# Antibody Fv design against a KTSC domain-containing protein

Target, a KTSC domain-containing protein from a marine sediment metagenome: MTIKEFEIQYALGSLSEYTKDQLAYDSDTSKGILIILSTDKNYSIRYRVAGNFNTPKEVLTKLSVDKDWYVKWRAIRHMSGDLNK

Starting Fv, with heavy (H:) and light (L:) chains each numbered sequentially: VH: DVQLQESGPSLVKPSQTLSLTCSVTGDSIRFNFWSWIRKFPGNRLEYMGYVHHSDDIEYNPSLKSRISITRDTSKNQYYLDLNSVTTEDTATYYCANQSKDYWGQGTLVTVSA VL: DIVLTQSPATLSVTPGNSVSLSCRASQSVLTFVHWYQQKSHESPRLLIKAGSTRESGIPSRFSGSGSGTDFTLSINSVETEDFGMYFCQQVYYLPWTFGGGTKLEIK

All structures and binding outcomes here come from computation, not from experiment.

## Round 1: H:F33→Y, L:L94→E

The starting Fv is the first template, the design to beat. Its H:F33 in CDR-H1 rests against the target's W69 and Y70 (target residues carry no prefix), and L:L94 in CDR-L3 meets K85. With tyrosine and glutamate there, the design ranks about level, so the template stays.

H:Y33 trades W69 for a hydrogen bond to Y47, and L:E94 shifts to W73. Gains and losses may cancel.

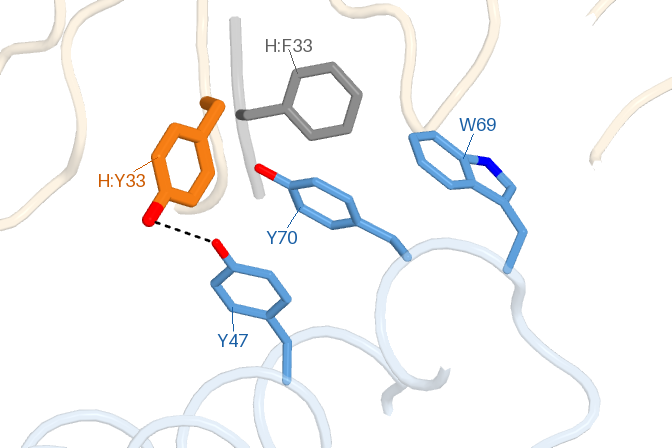
H:F33→Y near Y47, W69 and Y70, with the old side chain gray, the new one orange and target residues blue. These views use one predicted model apiece and draw its polar contacts as dashes; the text goes by what most predictions agree on, which may be fewer bonds.

## Round 2: H:N97→I, L:Y92→E

H:N97 in CDR-H3 only grazes Y43, while L:Y92 lies against W73 and R77 and hydrogen-bonds to both through backbone. The variant ranks far lower and is dropped.

No reliable complex emerges. Losing the well-connected tyrosine is a plausible cause, but the isoleucine could also contribute.

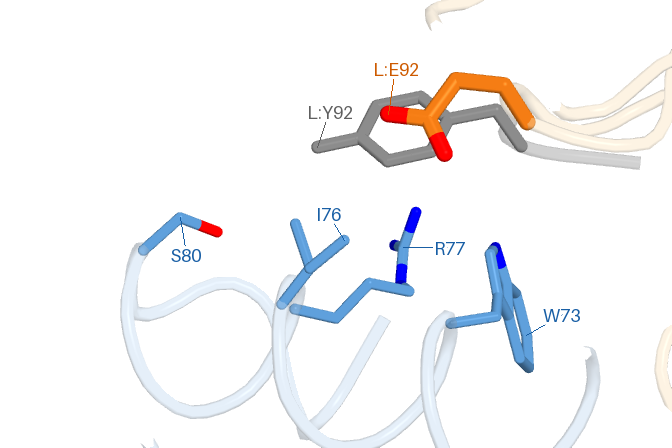
L:Y92→E with W73, I76 and R77.

## Round 3: H:H52→I, H:D56→I

In CDR-H2, H:H52 leans on Y47, and H:D56 brushes Y47 and R74. Making both isoleucine is predicted to be harmful.

H:I52 hardly reaches Y47 or Y70, and H:I56 has no lasting partner. Branched hydrocarbons may suit this polar, aromatic patch poorly, despite a new salt bridge from H:K100 to D68.

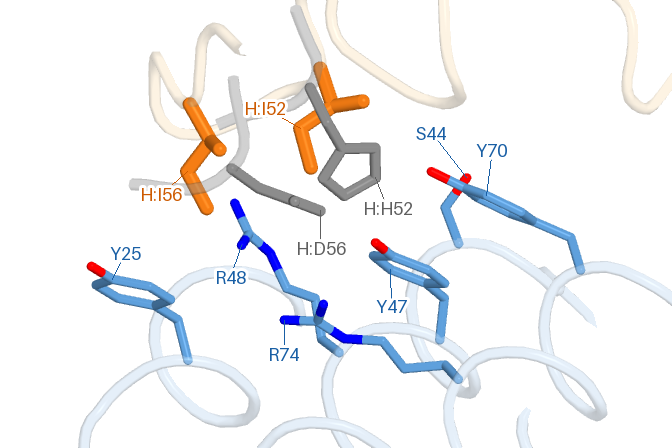
H:H52→I and H:D56→I near Y47, Y70 and R74.

## Round 4: H:N32→D, H:F33→I

H:N32 hydrogen-bonds to Y43 and, through backbone, to S44; H:F33 touches W69 and Y70. The pair of changes is predicted to be harmless, but is not kept.

H:D32 preserves the Y43 bond and H:I33 still meets Y70, which may be enough without their S44 and W69 contacts.

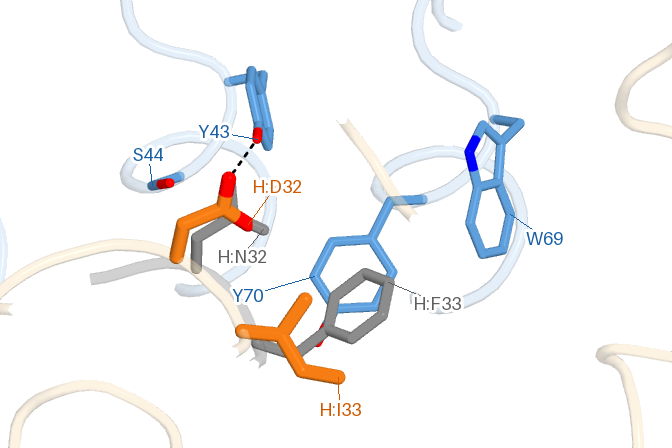
H:N32→D and H:F33→I with Y43, S44, W69 and Y70.

## Round 5: H:F33→M, L:V91→L, L:Y92→E

H:F33 and L:V91 both touch W69. L:V91 also makes a backbone hydrogen bond to W73, beside L:Y92's hold on W73 and R77. The modelled interaction gets much weaker.

The binder cannot be placed with confidence, so no contacts explain the result. L:Y92→E recurs from round 2, making it a suspect.

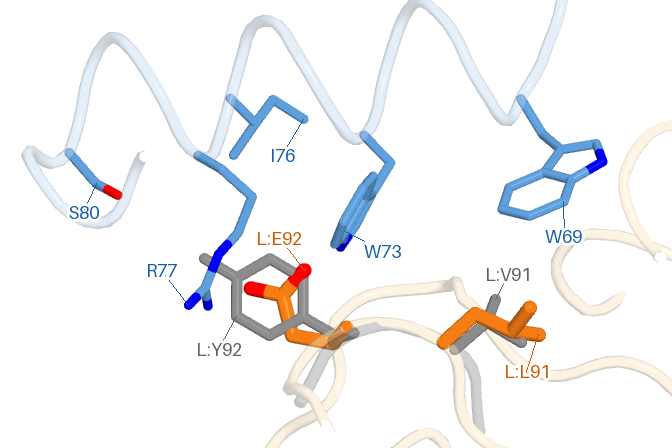
L:V91→L and L:Y92→E near W69, W73 and R77.

## Round 6: H:R30→K, H:N32→E

H:R30 in CDR-H1 lies against Y18, and H:N32 bonds to Y43 and S44. This design is predicted to bind worse.

H:E32 keeps the Y43 bond, but H:K30 leaves Y18, and L:Y92 stops resting on W73. Arginine's flat guanidinium may suit an aromatic ring better than lysine's amine does.

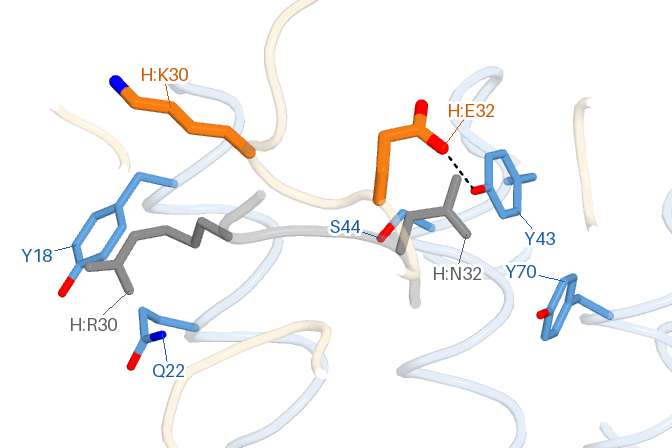
H:R30→K and H:N32→E with Y18, Y43 and S44.

## Round 7: L:F32→Y, L:Y92→V, L:L94→G

L:F32 in CDR-L1 nestles among K72, W73 and I76, L:Y92 covers W73 and R77, and L:L94 touches K85. Together the changes are predicted to be very harmful.

The docking is too uncertain to read. Altering both rings around W73 may be responsible, as may glycine loosening CDR-L3.

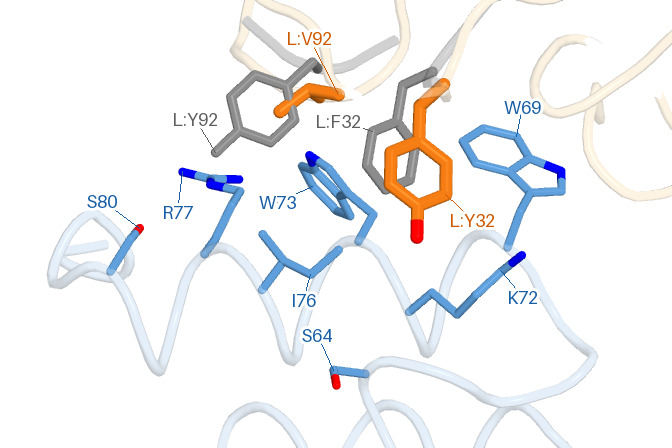
L:F32→Y and L:Y92→V near K72, W73, I76 and R77.

## Round 8: H:N32→K, H:F33→D, H:S99→K

H:N32 and CDR-H3's H:S99 both hydrogen-bond to Y43, and H:F33 sits against W69 and Y70. With all three charged, the design ranks higher and becomes the template.

H:D33 forms a salt bridge with R48 and a hydrogen bond to Y70. H:K99 runs along Y43, W69 and Y70 and pairs with D68, while H:K32 touches Y43. Complementary charges probably help, though no single change can take the credit.

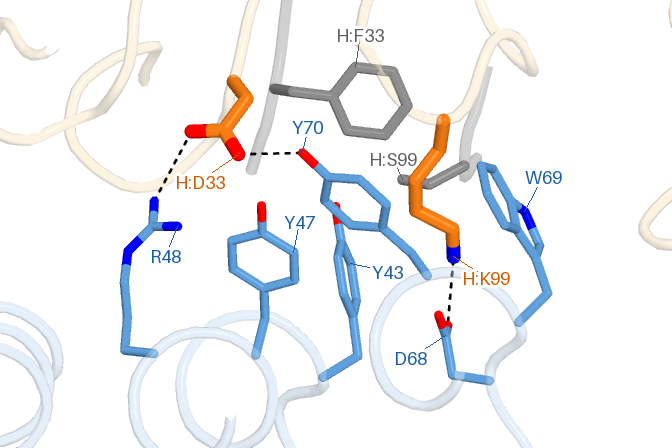
H:F33→D and H:S99→K with Y43, R48, D68, W69 and Y70.

## Round 9: H:F31→V, H:K99→R, L:Y93→K

H:F31 spans E17, Y18 and D21, H:K99 pairs with D68, and L:Y93 skims R77 and D82. The modelled interaction gets weaker, and the template stands.

H:R99 reproduces the lysine's contacts and L:K93 stays peripheral. The smaller H:V31 loses E17 and Y18, a likelier cause, and L:Y92 also slips off W73 and I76.

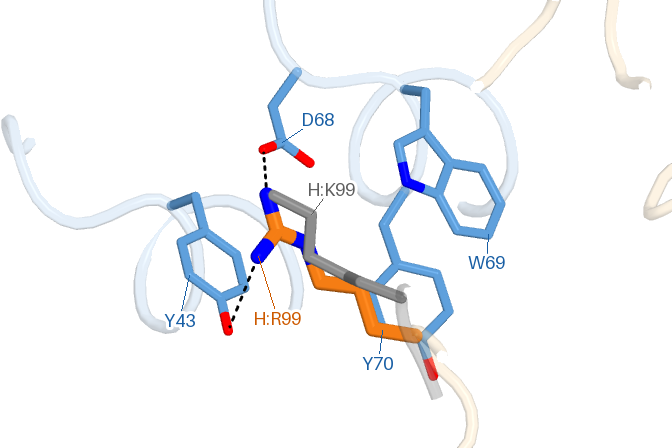
H:K99→R with Y43, D68, W69 and Y70.

## Round 10: H:R30→M, H:D33→Q, L:V91→M

H:R30 touches Y18, H:D33 holds R48 and Y70, and L:V91 meets W69 and bonds to W73. The variant is predicted to bind far worse.

H:M30 leaves Y18, neutral H:Q33 keeps Y70 but cannot form the salt bridge, and L:M91 loses the backbone bond to W73. These losses probably add up.

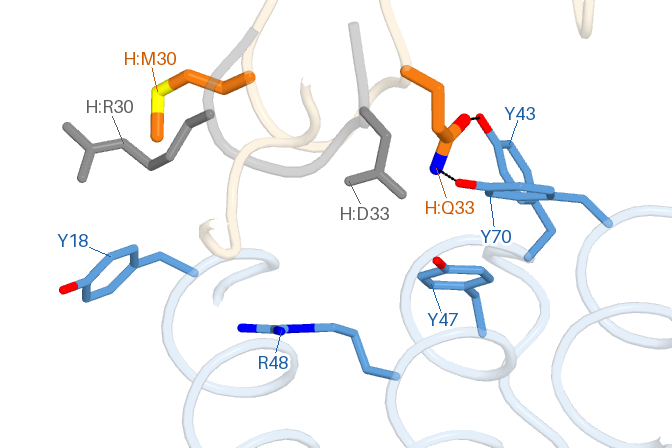
H:R30→M and H:D33→Q near Y18, R48 and Y70.

## Round 11: H:H53→K, H:E58→F

In CDR-H2, H:H53 hydrogen-bonds to D21 and R48 and touches Y25, while H:E58 meets K85. The changes are predicted to be helpful and enter the template.

H:K53 bonds to Q22, H:D55 gains a bond to Y25, and H:F58 only brushes K85. Lysine may suit the nearby acidic D21, but the contacts do not clearly explain the gain.

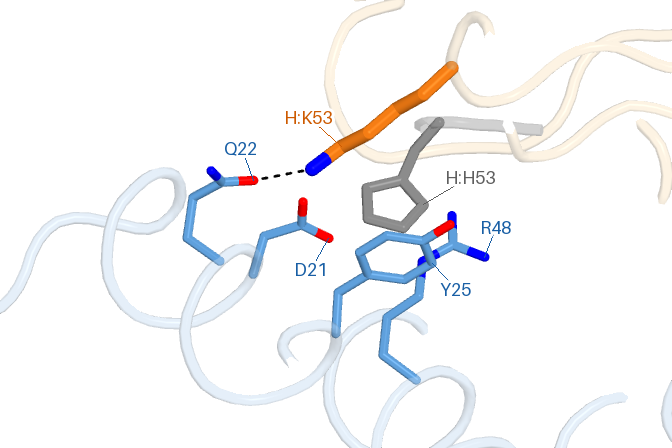
H:H53→K with D21, Q22, Y25 and R48.

## Round 12: H:D33→A, L:Y92→E

H:D33 links R48 and Y70, and L:Y92 lies across W73, I76 and R77. Their replacement ranks far lower.

H:A33 loses R48 and scarcely reaches Y70. L:E92 gains a salt bridge with R77 but gives up the ring's broad contact. The new charge pair apparently cannot offset the combined losses.

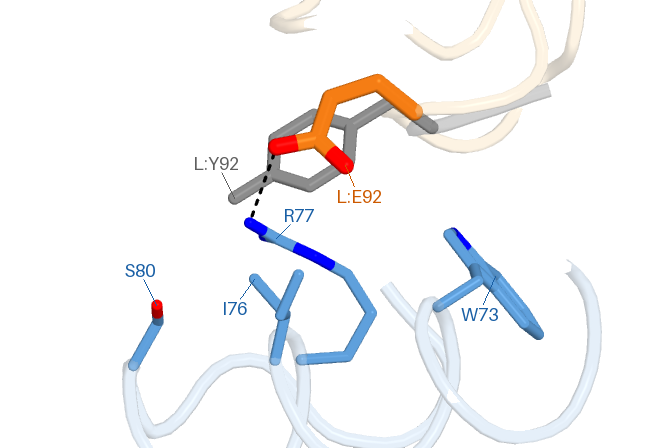
L:Y92→E with W73, I76 and R77.

## Round 13: H:D33→F, H:K99→R

H:D33 pairs with R48, and H:K99 reaches past Y43, W69 and Y70 to D68. Restoring the phenylalanine alongside an arginine is predicted to be harmful.

H:R99 keeps the D68 bridge, while H:F33 settles against Y47 and Y70. R48 loses its bonds to H:D33, H:F31 and H:H52 and sits near the like-charged H:K53, suggesting that the aspartate organizes this patch.

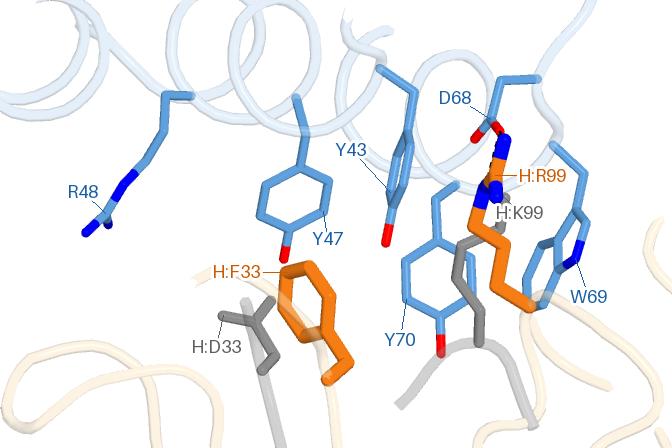
H:D33→F and H:K99→R near Y47, R48, D68 and Y70.

## Round 14: H:K32→D, H:H52→D, L:V91→W

H:K32 only grazes Y43, S44 and R48. H:H52 now touches Y25 and bonds to R48, and L:V91 meets W69 and W73. The modelled interaction becomes far weaker.

H:D32 bonds to Y43, L:W91 extends to Y70, and H:D52 pairs with R48, which loses H:D33 and H:F31. The clustered acids may compete, or the bulky tryptophan may displace CDR-H3, where H:Q98 leaves Y70.

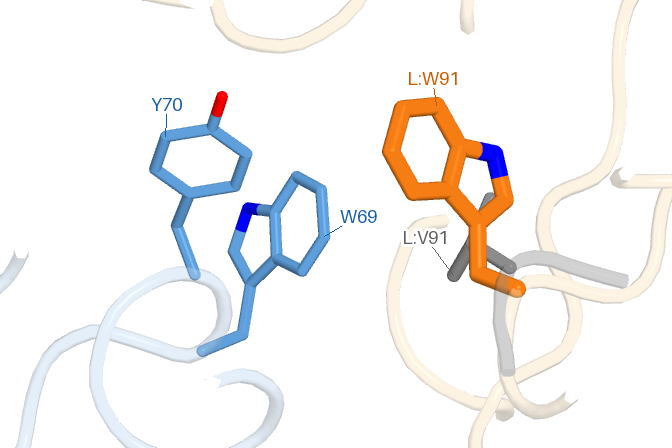
L:V91→W with W69 and Y70.

## Round 15: H:F31→A, H:D33→V, L:Y92→F

H:F31 covers E17, Y18 and D21, H:D33 holds R48 and Y70, and L:Y92 spans W73, I76 and R77. The result ranks far below the template.

L:F92 keeps the tyrosine's contacts, whereas H:A31 and H:V33 hardly reach the target and H:K99 leaves W69 and Y70. The harm probably comes from the heavy chain.

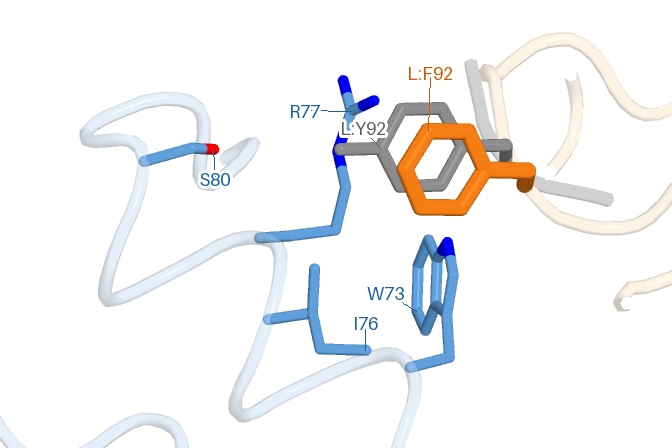
L:Y92→F with W73, I76 and R77.

## Round 16: H:S54→G, H:D55→T, L:T31→D

H:D55 hydrogen-bonds to Y25, while neither H:S54 nor CDR-L1's L:T31 has a consistent partner. This variant is predicted to bind better and becomes the template.

H:G54 and H:T55 merely skim Y25, but H:D56 gains a salt bridge with R74, and L:D31 forms one with K72. The charge pairs may help, with glycine perhaps letting CDR-H2 resettle.

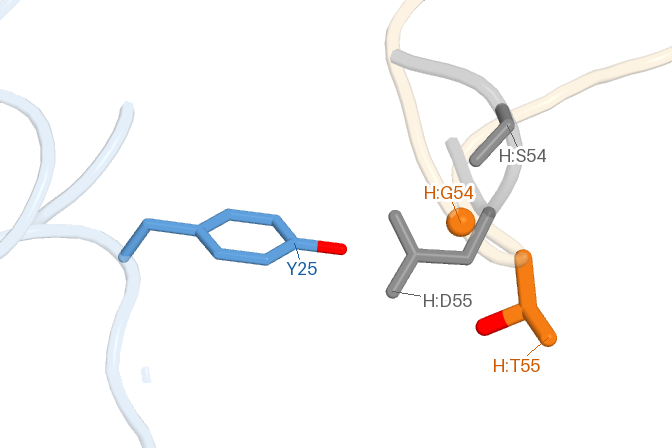
H:S54→G and H:D55→T beside Y25.

## Round 17: L:D31→G, L:K49→I

L:D31 pairs with K72, and the framework residue L:K49 rests against W69. The changes are predicted to be harmless, with no gain, so the template stays.

L:I49 still touches W69, but the K72 bridge disappears and L:L30 leaves I76. That bridge may contribute little, unless isoleucine compensates.

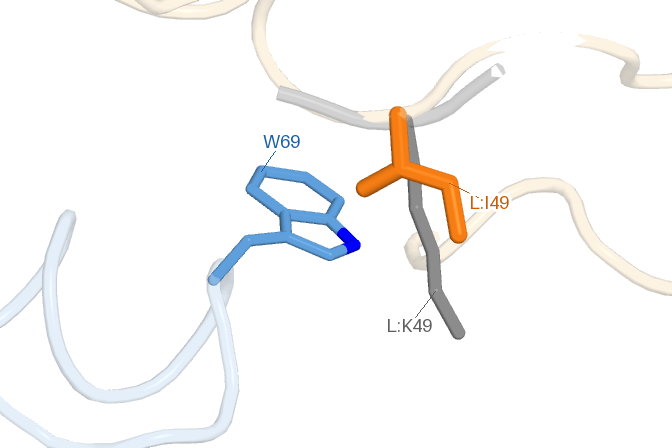
L:K49→I beside W69.

## Round 18: H:R30→L, H:H52→W, H:Q98→F

H:R30 meets Y18, H:H52 touches Y25 and bonds to R48, and H:Q98 lies against Y70. The design is predicted to bind much worse and is dropped.

H:L30 loses Y18, while H:F98 keeps Y70. H:W52 spreads over S44, Y47, R48 and Y70, and its bulk may be what separates R48 from H:D33 and H:F31.

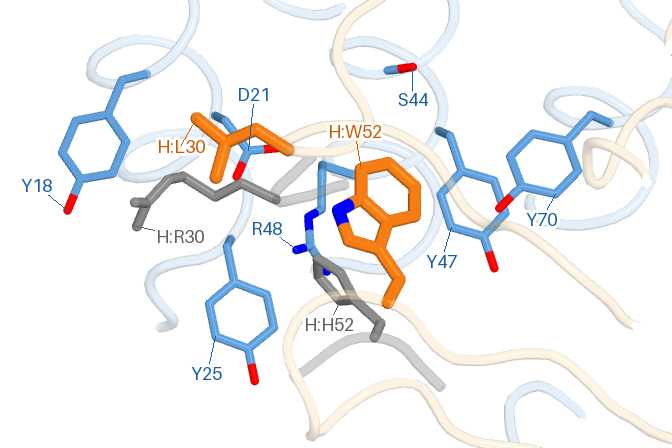
H:R30→L and H:H52→W near Y18, Y47, R48 and Y70.

## The final design

The round 16 template is the best overall, ranking far higher than the start, with a confidently predicted interface. It carries H:N32→K, H:F33→D, H:H53→K, H:S54→G, H:D55→T, H:E58→F, H:S99→K and L:T31→D.

Final sequence: VH: DVQLQESGPSLVKPSQTLSLTCSVTGDSIRFKDWSWIRKFPGNRLEYMGYVHKGTDIFYNPSLKSRISITRDTSKNQYYLDLNSVTTEDTATYYCANQKKDYWGQGTLVTVSA VL: DIVLTQSPATLSVTPGNSVSLSCRASQSVLDFVHWYQQKSHESPRLLIKAGSTRESGIPSRFSGSGSGTDFTLSINSVETEDFGMYFCQQVYYLPWTFGGGTKLEIK

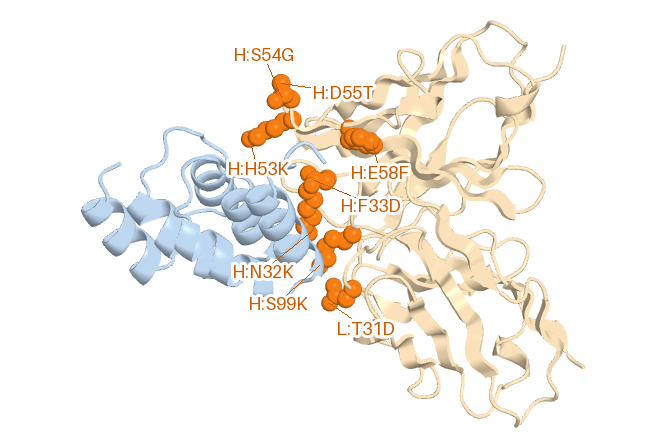
The final complex, with the target pale blue, the binder pale orange and side chains that differ from the start as orange spheres.

## What this target wants

Because changes were tested in groups, individual preferences are inferences. The predictions favor matched charges on the heavy chain: aspartate at H:33 for R48, a long basic side chain at H:99 for D68, and aspartate at H:56 for R48 and R74. H:K53 pairs with D21 in the final model, while H:R30 and H:F31 cover Y18 and H:H52 bonds to R48.

On the light chain they favor rings at L:32, L:92 and L:96 around W69, W73 and I76, with compact L:V91 keeping its backbone bond to W73. L:31 and L:49 appear more tolerant.

They argue against shrinking H:F31, replacing H:R30 or H:H52, enlarging L:V91, removing the ring at L:92, or disturbing the salt bridge between H:D33 and R48.